Biochemist: The target is a type II toxin-antitoxin system mRNA interferase toxin of the RelE/StbE family, from an unclassified Roseobacter.

Target sequence: MWTNQAARDLEDIHSFLEPRDPQAAARIIQRLARIAKDVLEVAPDAGRPGRVEGTRELVVTRTPYIIAYEVDRDDVRIVSVIHSRRVWPEAF

Starting minibinder: SAEERLARLEARLEIAQLSNDPEIRRIYEATARRLERELASSPDKEAVRLEVLEDFRRAVDELKRRRRERA

Computed backbone of the complex, before any changes:
Amino acid sequence: MWTNQAARDLEDIHSFLEPRDPQAAARIIQRLARIAKDVLEVAPDAGRPGRVEGTRELVVTRTPYIIAYEVDRDDVRIVSVIHSRRVWPEAF
Amino acid sequence: SAEERLARLEARLEIAQLSNDPEIRRIYEATARRLERELASSPDKEAVRLEVLEDFRRAVDELKRRRRERA
């Protein structure tokens, strides 16, 4: 499940990237949207303990982006998509 | 180019698919049904996809415009 904030993060990423190369931007969005589902639904512990307490982080290879997520029992909740070089918030 | 336009539109559709917003969900689901129906019956798949996804983009942009005016 994706939070509205995480969906907005993808919108912001797309808006930033697409003027430069619409096809590359679309591939990055697609990779972010699908690899989170394909990896995290199968293995919720694939990421590492996150910088924000109560979260985990999945580094999305071949992109500069990290998916921040929470696990509640077997449910995965994507809370943000953040550029790897950005300052992390204290809470999501 | 048509390929670049489609790339922009497809990415927007992918993001809308993830949304929990009931109005965005409604627009996404109507778009998906229309795509399925019209692609099955058309020889020009690219033209149909472009037309349907442009209507999707307009609907989402209009929804967001209305919300901004209320804020």

Structural biologist: The structures and the direction of every binding change are computed predictions, with no measurement to confirm them.

Biochemist: What happens with glutamate 4 to alanine and asparagine 20 to aspartate in the binder?

Structural biologist: The variant is expected to be a much weaker binder. Ala4, in the first helix, still touches the target's Pro22. In the loop, Asn20's hydrogen bond to the backbone of target Trp2 gives way to one from Asp20 to target Asn4. Either mutation could be responsible.

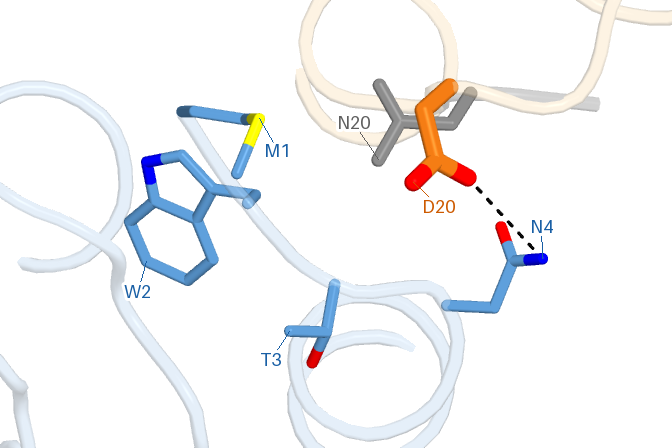
Asparagine 20 to aspartate near target Met1, Trp2, Thr3 and Asn4, with the old side chain gray, the new one orange and target residues blue. Here and below, any dashes link polar atoms that lie close in one sampled model; a bond that most other predictions lack is treated as absent in the text.

Biochemist: And leucine 18 to phenylalanine with lysine 64 to aspartate?

Structural biologist: That is a poorer predicted binder than the baseline, still the starting design. Phe18 keeps leucine's contacts with target Trp2 and Ala33 and also reaches Leu10. In the third helix, however, Lys64's salt bridge to target Glu11 disappears. Losing that charge pair may outweigh the added packing, though the mutations aren't separated.

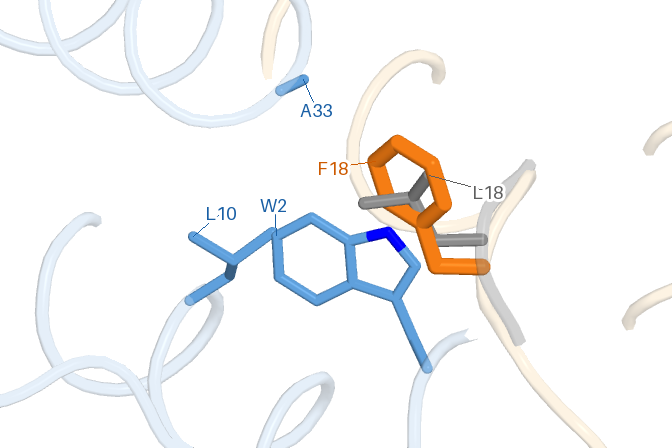
Leucine 18 to phenylalanine, with target Trp2, Leu10 and Ala33.

Biochemist: What about glutamate 4 to leucine alone?

Structural biologist: The modelled interface deteriorates sharply. Glu4 rests against target Pro22, whereas the leucine variant has no reliable bound position. A hydrophobic side chain might seem a natural partner for proline, but this site may prefer a polar tip.

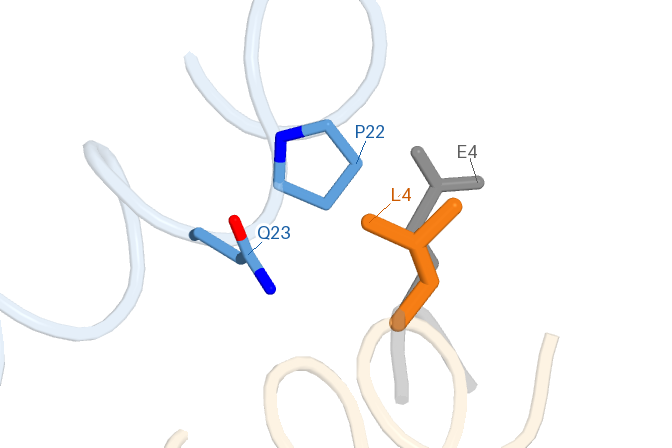
Glutamate 4 to leucine, with target Pro22 and Gln23.

Biochemist: Suppose we combine arginine 12 to histidine and leucine 18 to tyrosine.

Structural biologist: It is a far poorer predicted binder, and its placement is uncertain. Arg12 only grazes target His14, while Leu18 fits against target Trp2 and Ala33. Tyrosine's bulk and hydroxyl could be awkward in that nonpolar patch, but the histidine may contribute too.

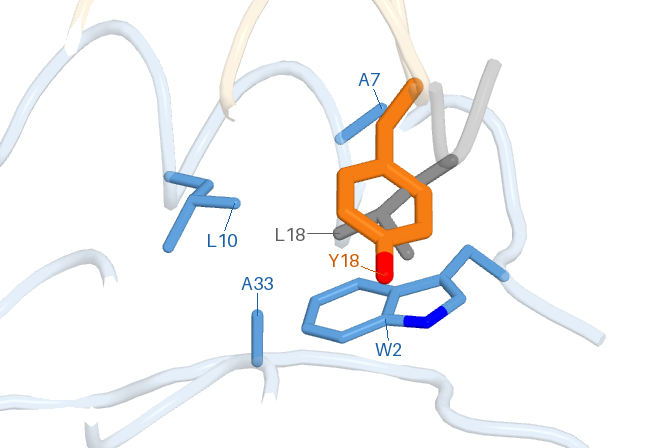
Leucine 18 to tyrosine, with target Trp2, Ala7, Leu10 and Ala33.

Biochemist: How does glutamate 4 to phenylalanine fare?

Structural biologist: We expect a much weaker binder. The ring keeps the contact with target Pro22 and adds Gln23, so the contacts don't explain the loss. As with leucine, removing the polar end may be the cost.

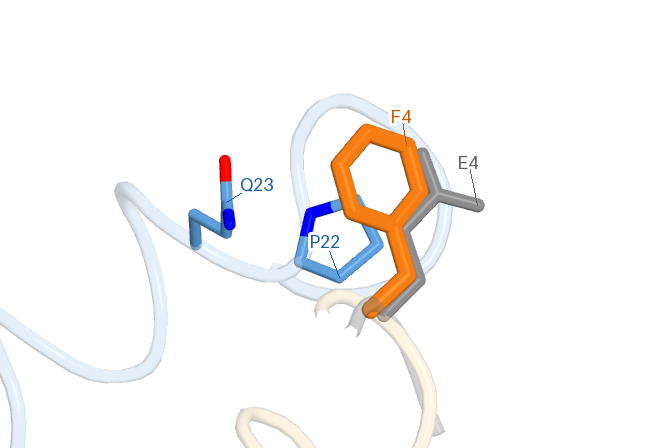
Glutamate 4 to phenylalanine, with target Pro22 and Gln23.

Biochemist: What do alanine 7 to tyrosine and alanine 11 to leucine do together?

Structural biologist: The modelled interface deteriorates badly, leaving no trustworthy arrangement of the chains. Ala7 lies against target Pro22 and Gln23, and Ala11 nestles among target His14, Ala26 and Ile29. Small side chains let helices approach closely, so enlarging either may hold the binder away.

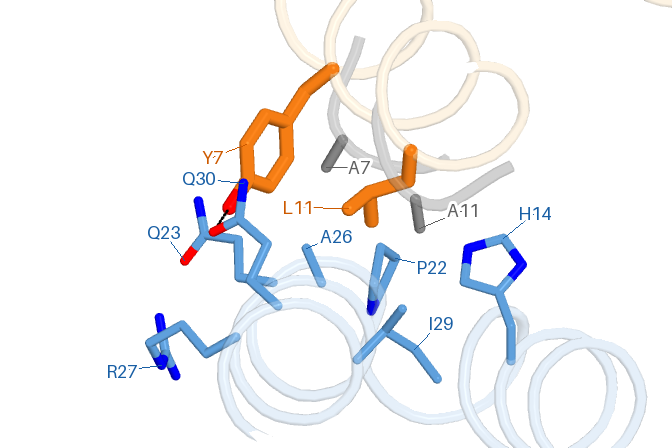
Alanine 11 to leucine and alanine 7 to tyrosine, with target residues including His14, Pro22, Gln23, Ala26 and Ile29.

Biochemist: And glutamate 14 to lysine with isoleucine 15 to threonine?

Structural biologist: This is expected to be a far weaker binder, with no dependable docking. Glu14 touches target Gln30 and Ala33 and forms a salt bridge with Arg34, which lysine could repel. Ile15 sits against target Leu10, Glu11 and Ile29, where threonine would offer less hydrophobic surface. Both are plausible causes.

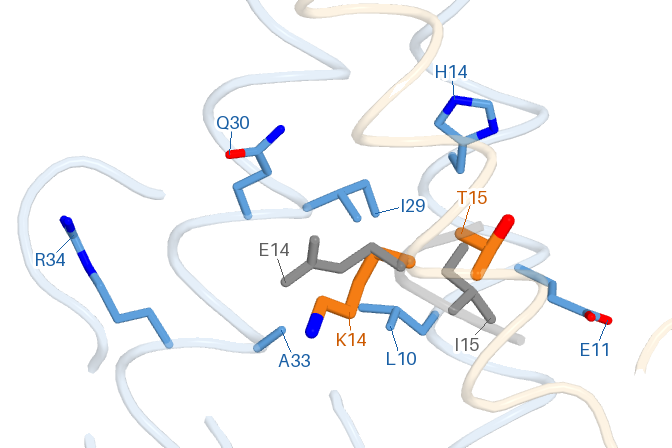
Isoleucine 15 to threonine and glutamate 14 to lysine, with target residues including Leu10, Glu11, Ile29, Gln30 and Arg34.

Biochemist: What comes of arginine 8 to serine and valine 60 to isoleucine?

Structural biologist: The variant is a better predicted binder, and both mutations enter the baseline. Arg8 makes a salt bridge with target Glu18 and touches Pro22, while Ser8 sits against Glu18 and hydrogen-bonds to it. Nearby, the binder's Glu4 gains target Gln23 and its Ala7 loses Pro22. The shorter side chain may seat the helix better. Position 60, in the third helix, has no lasting target contact either way, but could help indirectly, so neither mutation gets sole credit.

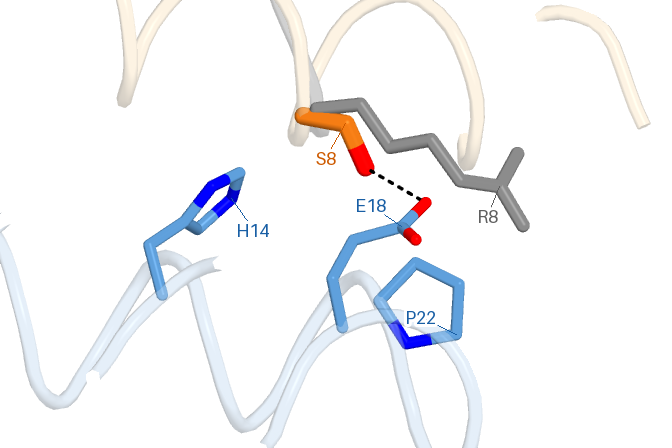
Arginine 8 to serine, with target His14, Glu18 and Pro22.

Biochemist: On that baseline, what does glutamate 4 to glutamine do?

Structural biologist: The modelled interface is essentially unchanged, so the baseline keeps glutamate. Gln4 likewise meets target Pro22 and Gln23. Set beside the leucine and phenylalanine variants, this suggests that a long polar side chain matters here more than negative charge.

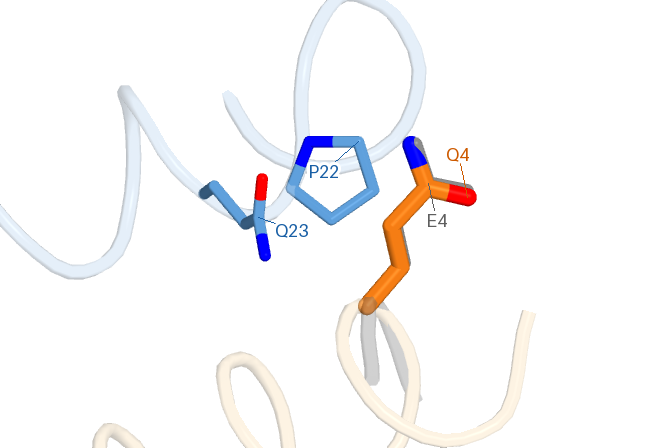
Glutamate 4 to glutamine, with target Pro22 and Gln23.

Biochemist: How about alanine 7 to serine with leucine 18 to proline?

Structural biologist: That is a much poorer predicted binder, and it cannot be placed with confidence. In the baseline, Ala7 touches target Gln23, and Leu18 meets target Trp2 and Ala33. Proline lacks the backbone hydrogen that helical bonding needs and may distort the end of the first helix, although serine isn't cleared.

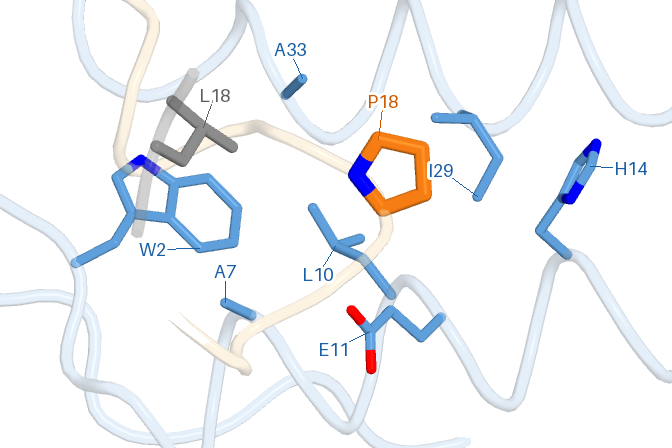
Leucine 18 to proline, laid onto the baseline's pose, with target residues including Trp2, Leu10 and Ala33.

Biochemist: And arginine 12 to asparagine with aspartate 21 to threonine?

Structural biologist: The modelled interface deteriorates greatly, and the binding position becomes uncertain. Arg12 merely brushes target His14, as the loop's Asp21 does target Asn4, so the contacts explain little. Asparagine favors helices less than arginine does, which might unsettle the binder itself.

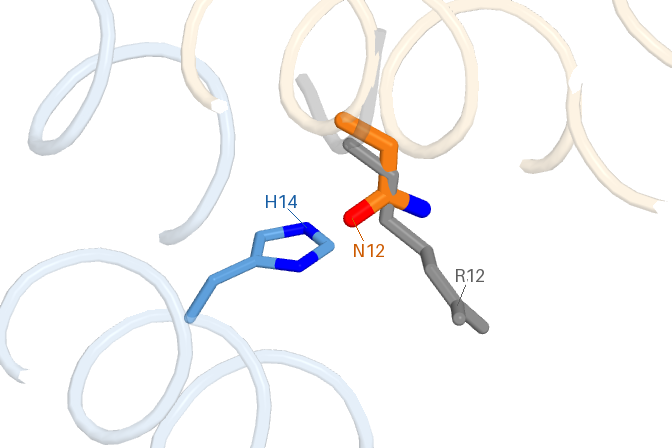
Arginine 12 to asparagine, with target His14.

Biochemist: What of alanine 11 to leucine paired with leucine 18 to methionine?

Structural biologist: It is expected to be a far weaker binder, without a convincing bound structure. Methionine is a fairly mild replacement beside target Trp2 and Ala33. Both variants carrying Leu11 fare badly, which hints at crowding against target His14, Ala26 and Ile29, though neither isolates it.

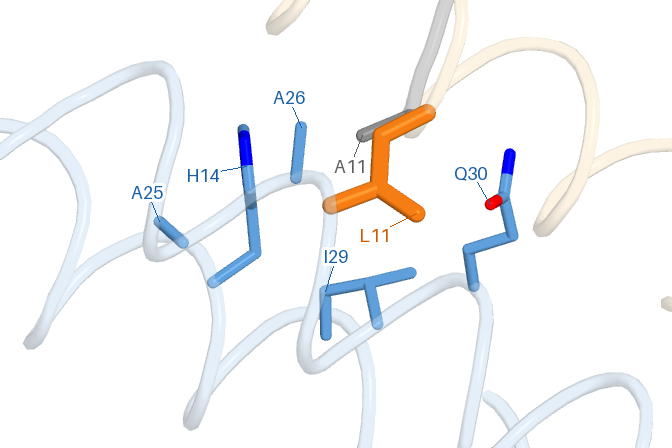
Alanine 11 to leucine, laid onto the baseline's pose, with target His14, Ala25, Ala26, Ile29 and Gln30.

Biochemist: What follows from asparagine 20 to methionine?

Structural biologist: It is about as good a predicted binder as the baseline, which stays as it is. Asn20 hydrogen-bonds to the backbone of target Trp2 and has a backbone hydrogen bond with target Asn4. Met20 instead leans on target Met1, and that nonpolar contact may make up for the lost bonds.

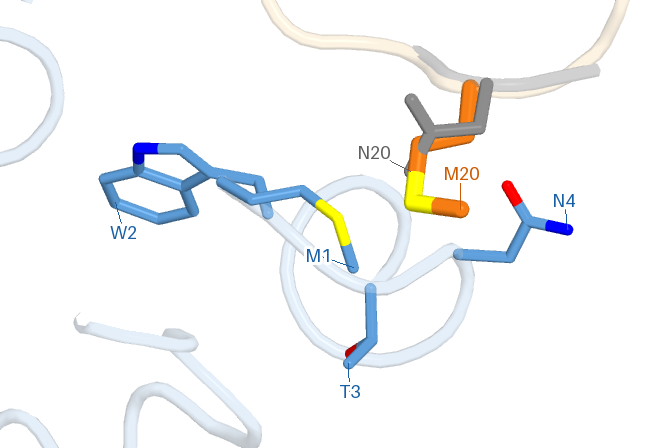
Asparagine 20 to methionine, with target Met1, Trp2, Thr3 and Asn4.

Biochemist: And glutamate 3 to methionine with leucine 18 to alanine?

Structural biologist: We expect a weaker binder. Position 3 only skims target Gln23 with either residue. Ala18 still touches target Trp2 but no longer reaches Ala33. The binder's Ile15 gains target His14, while its Asn20 loses the bond to target Asn4. Reduced hydrophobic bulk at 18 is a plausible cause, but Met3 could share the blame.

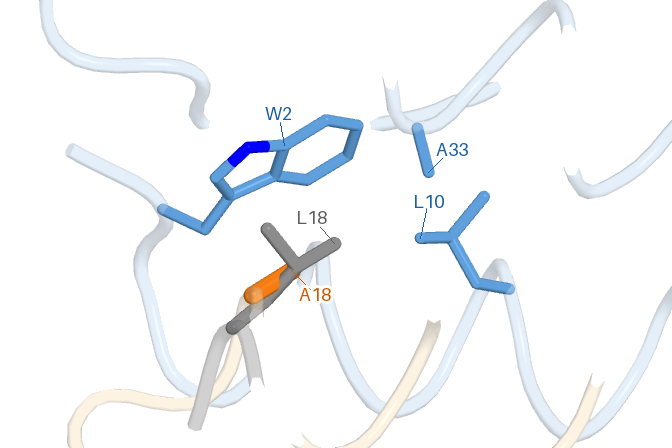
Leucine 18 to alanine, with target Trp2, Leu10 and Ala33.

Biochemist: What does aspartate 21 to methionine do?

Structural biologist: The modelled interface holds about level, and the baseline keeps aspartate. Both residues hardly reach target Asn4. Aspartate therefore seems dispensable, which casts suspicion on position 12 in the earlier pairing, although threonine at 21 may behave differently from methionine.

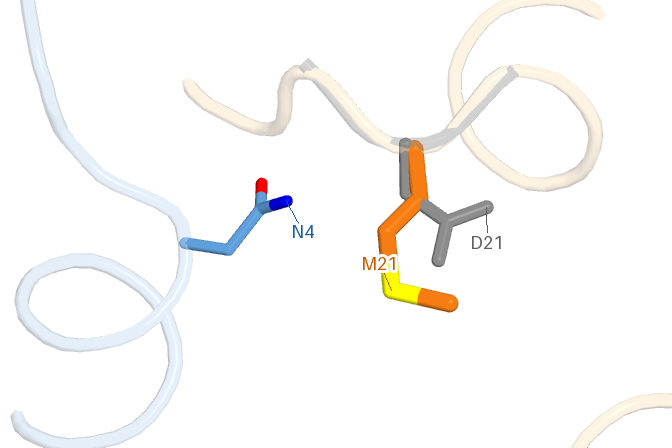
Aspartate 21 to methionine, with target Asn4.

Biochemist: How does glutamate 14 to threonine turn out?

Structural biologist: The modelled interface improves, and this becomes the baseline. Thr14 gives up glutamate's salt bridge to target Arg34 and its contact with Ala33, but stays against Gln30 and now hydrogen-bonds to it. The binder's Leu18 also loses target Ala33, and its Asn20 loses the bond to target Asn4. A short, well-placed hydroxyl may be worth more here than a flexible charge pair, since exposed salt bridges compete with water.

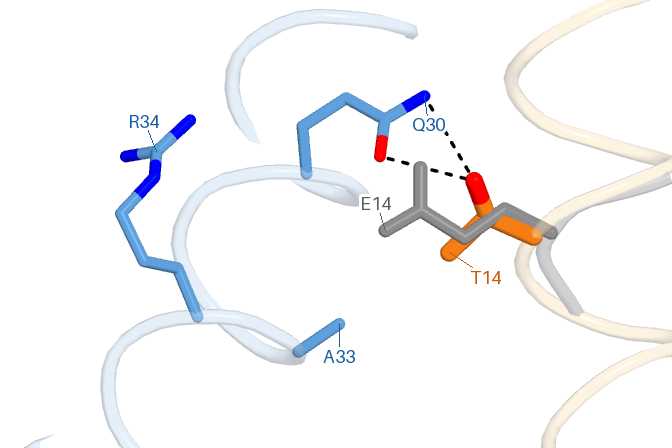
Glutamate 14 to threonine, with target Gln30, Ala33 and Arg34.

Biochemist: Which design is best overall?

Structural biologist: The one carrying arginine 8 to serine, glutamate 14 to threonine and valine 60 to isoleucine. It is a better predicted binder than the starting design, and its interface is modelled with confidence.

Final sequence: SAEERLASLEARLTIAQLSNDPEIRRIYEATARRLERELASSPDKEAVRLEVLEDFRRAIDELKRRRRERA

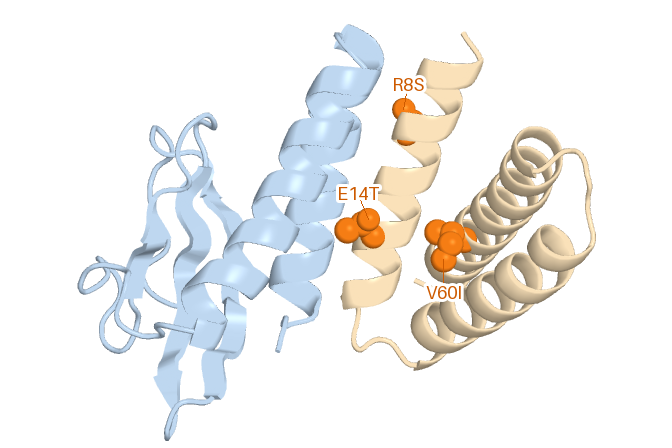
The whole final complex, with the target pale blue, the binder pale orange and side chains that differ from the start as orange spheres.

Biochemist: So what does this target want from a binder?

Structural biologist: The predictions favor a closely seated helix with a nonpolar center. Small Ala11 fits against target His14, Ala26 and Ile29, Ile15 covers target Leu10, Glu11 and Ile29, and Leu18 meets target Trp2. Lys64 adds a salt bridge to target Glu11. The case for keeping these residues rests on paired mutations, as it does for Ala7 and for Arg12 beside target His14.

Around that center, they favor polar side chains: glutamate or glutamine at 4 by target Pro22 and Gln23, threonine at 14 for target Gln30, and probably serine at 8 for target Glu18. Loop positions 20 and 21 each tolerate methionine.

The clearest thing to avoid is a large hydrophobic residue at 4. Less certainly, the predictions argue against bulk at 7 and 11, lysine at 14, a small polar residue at 15, proline or tyrosine at 18, and negative charge at 64.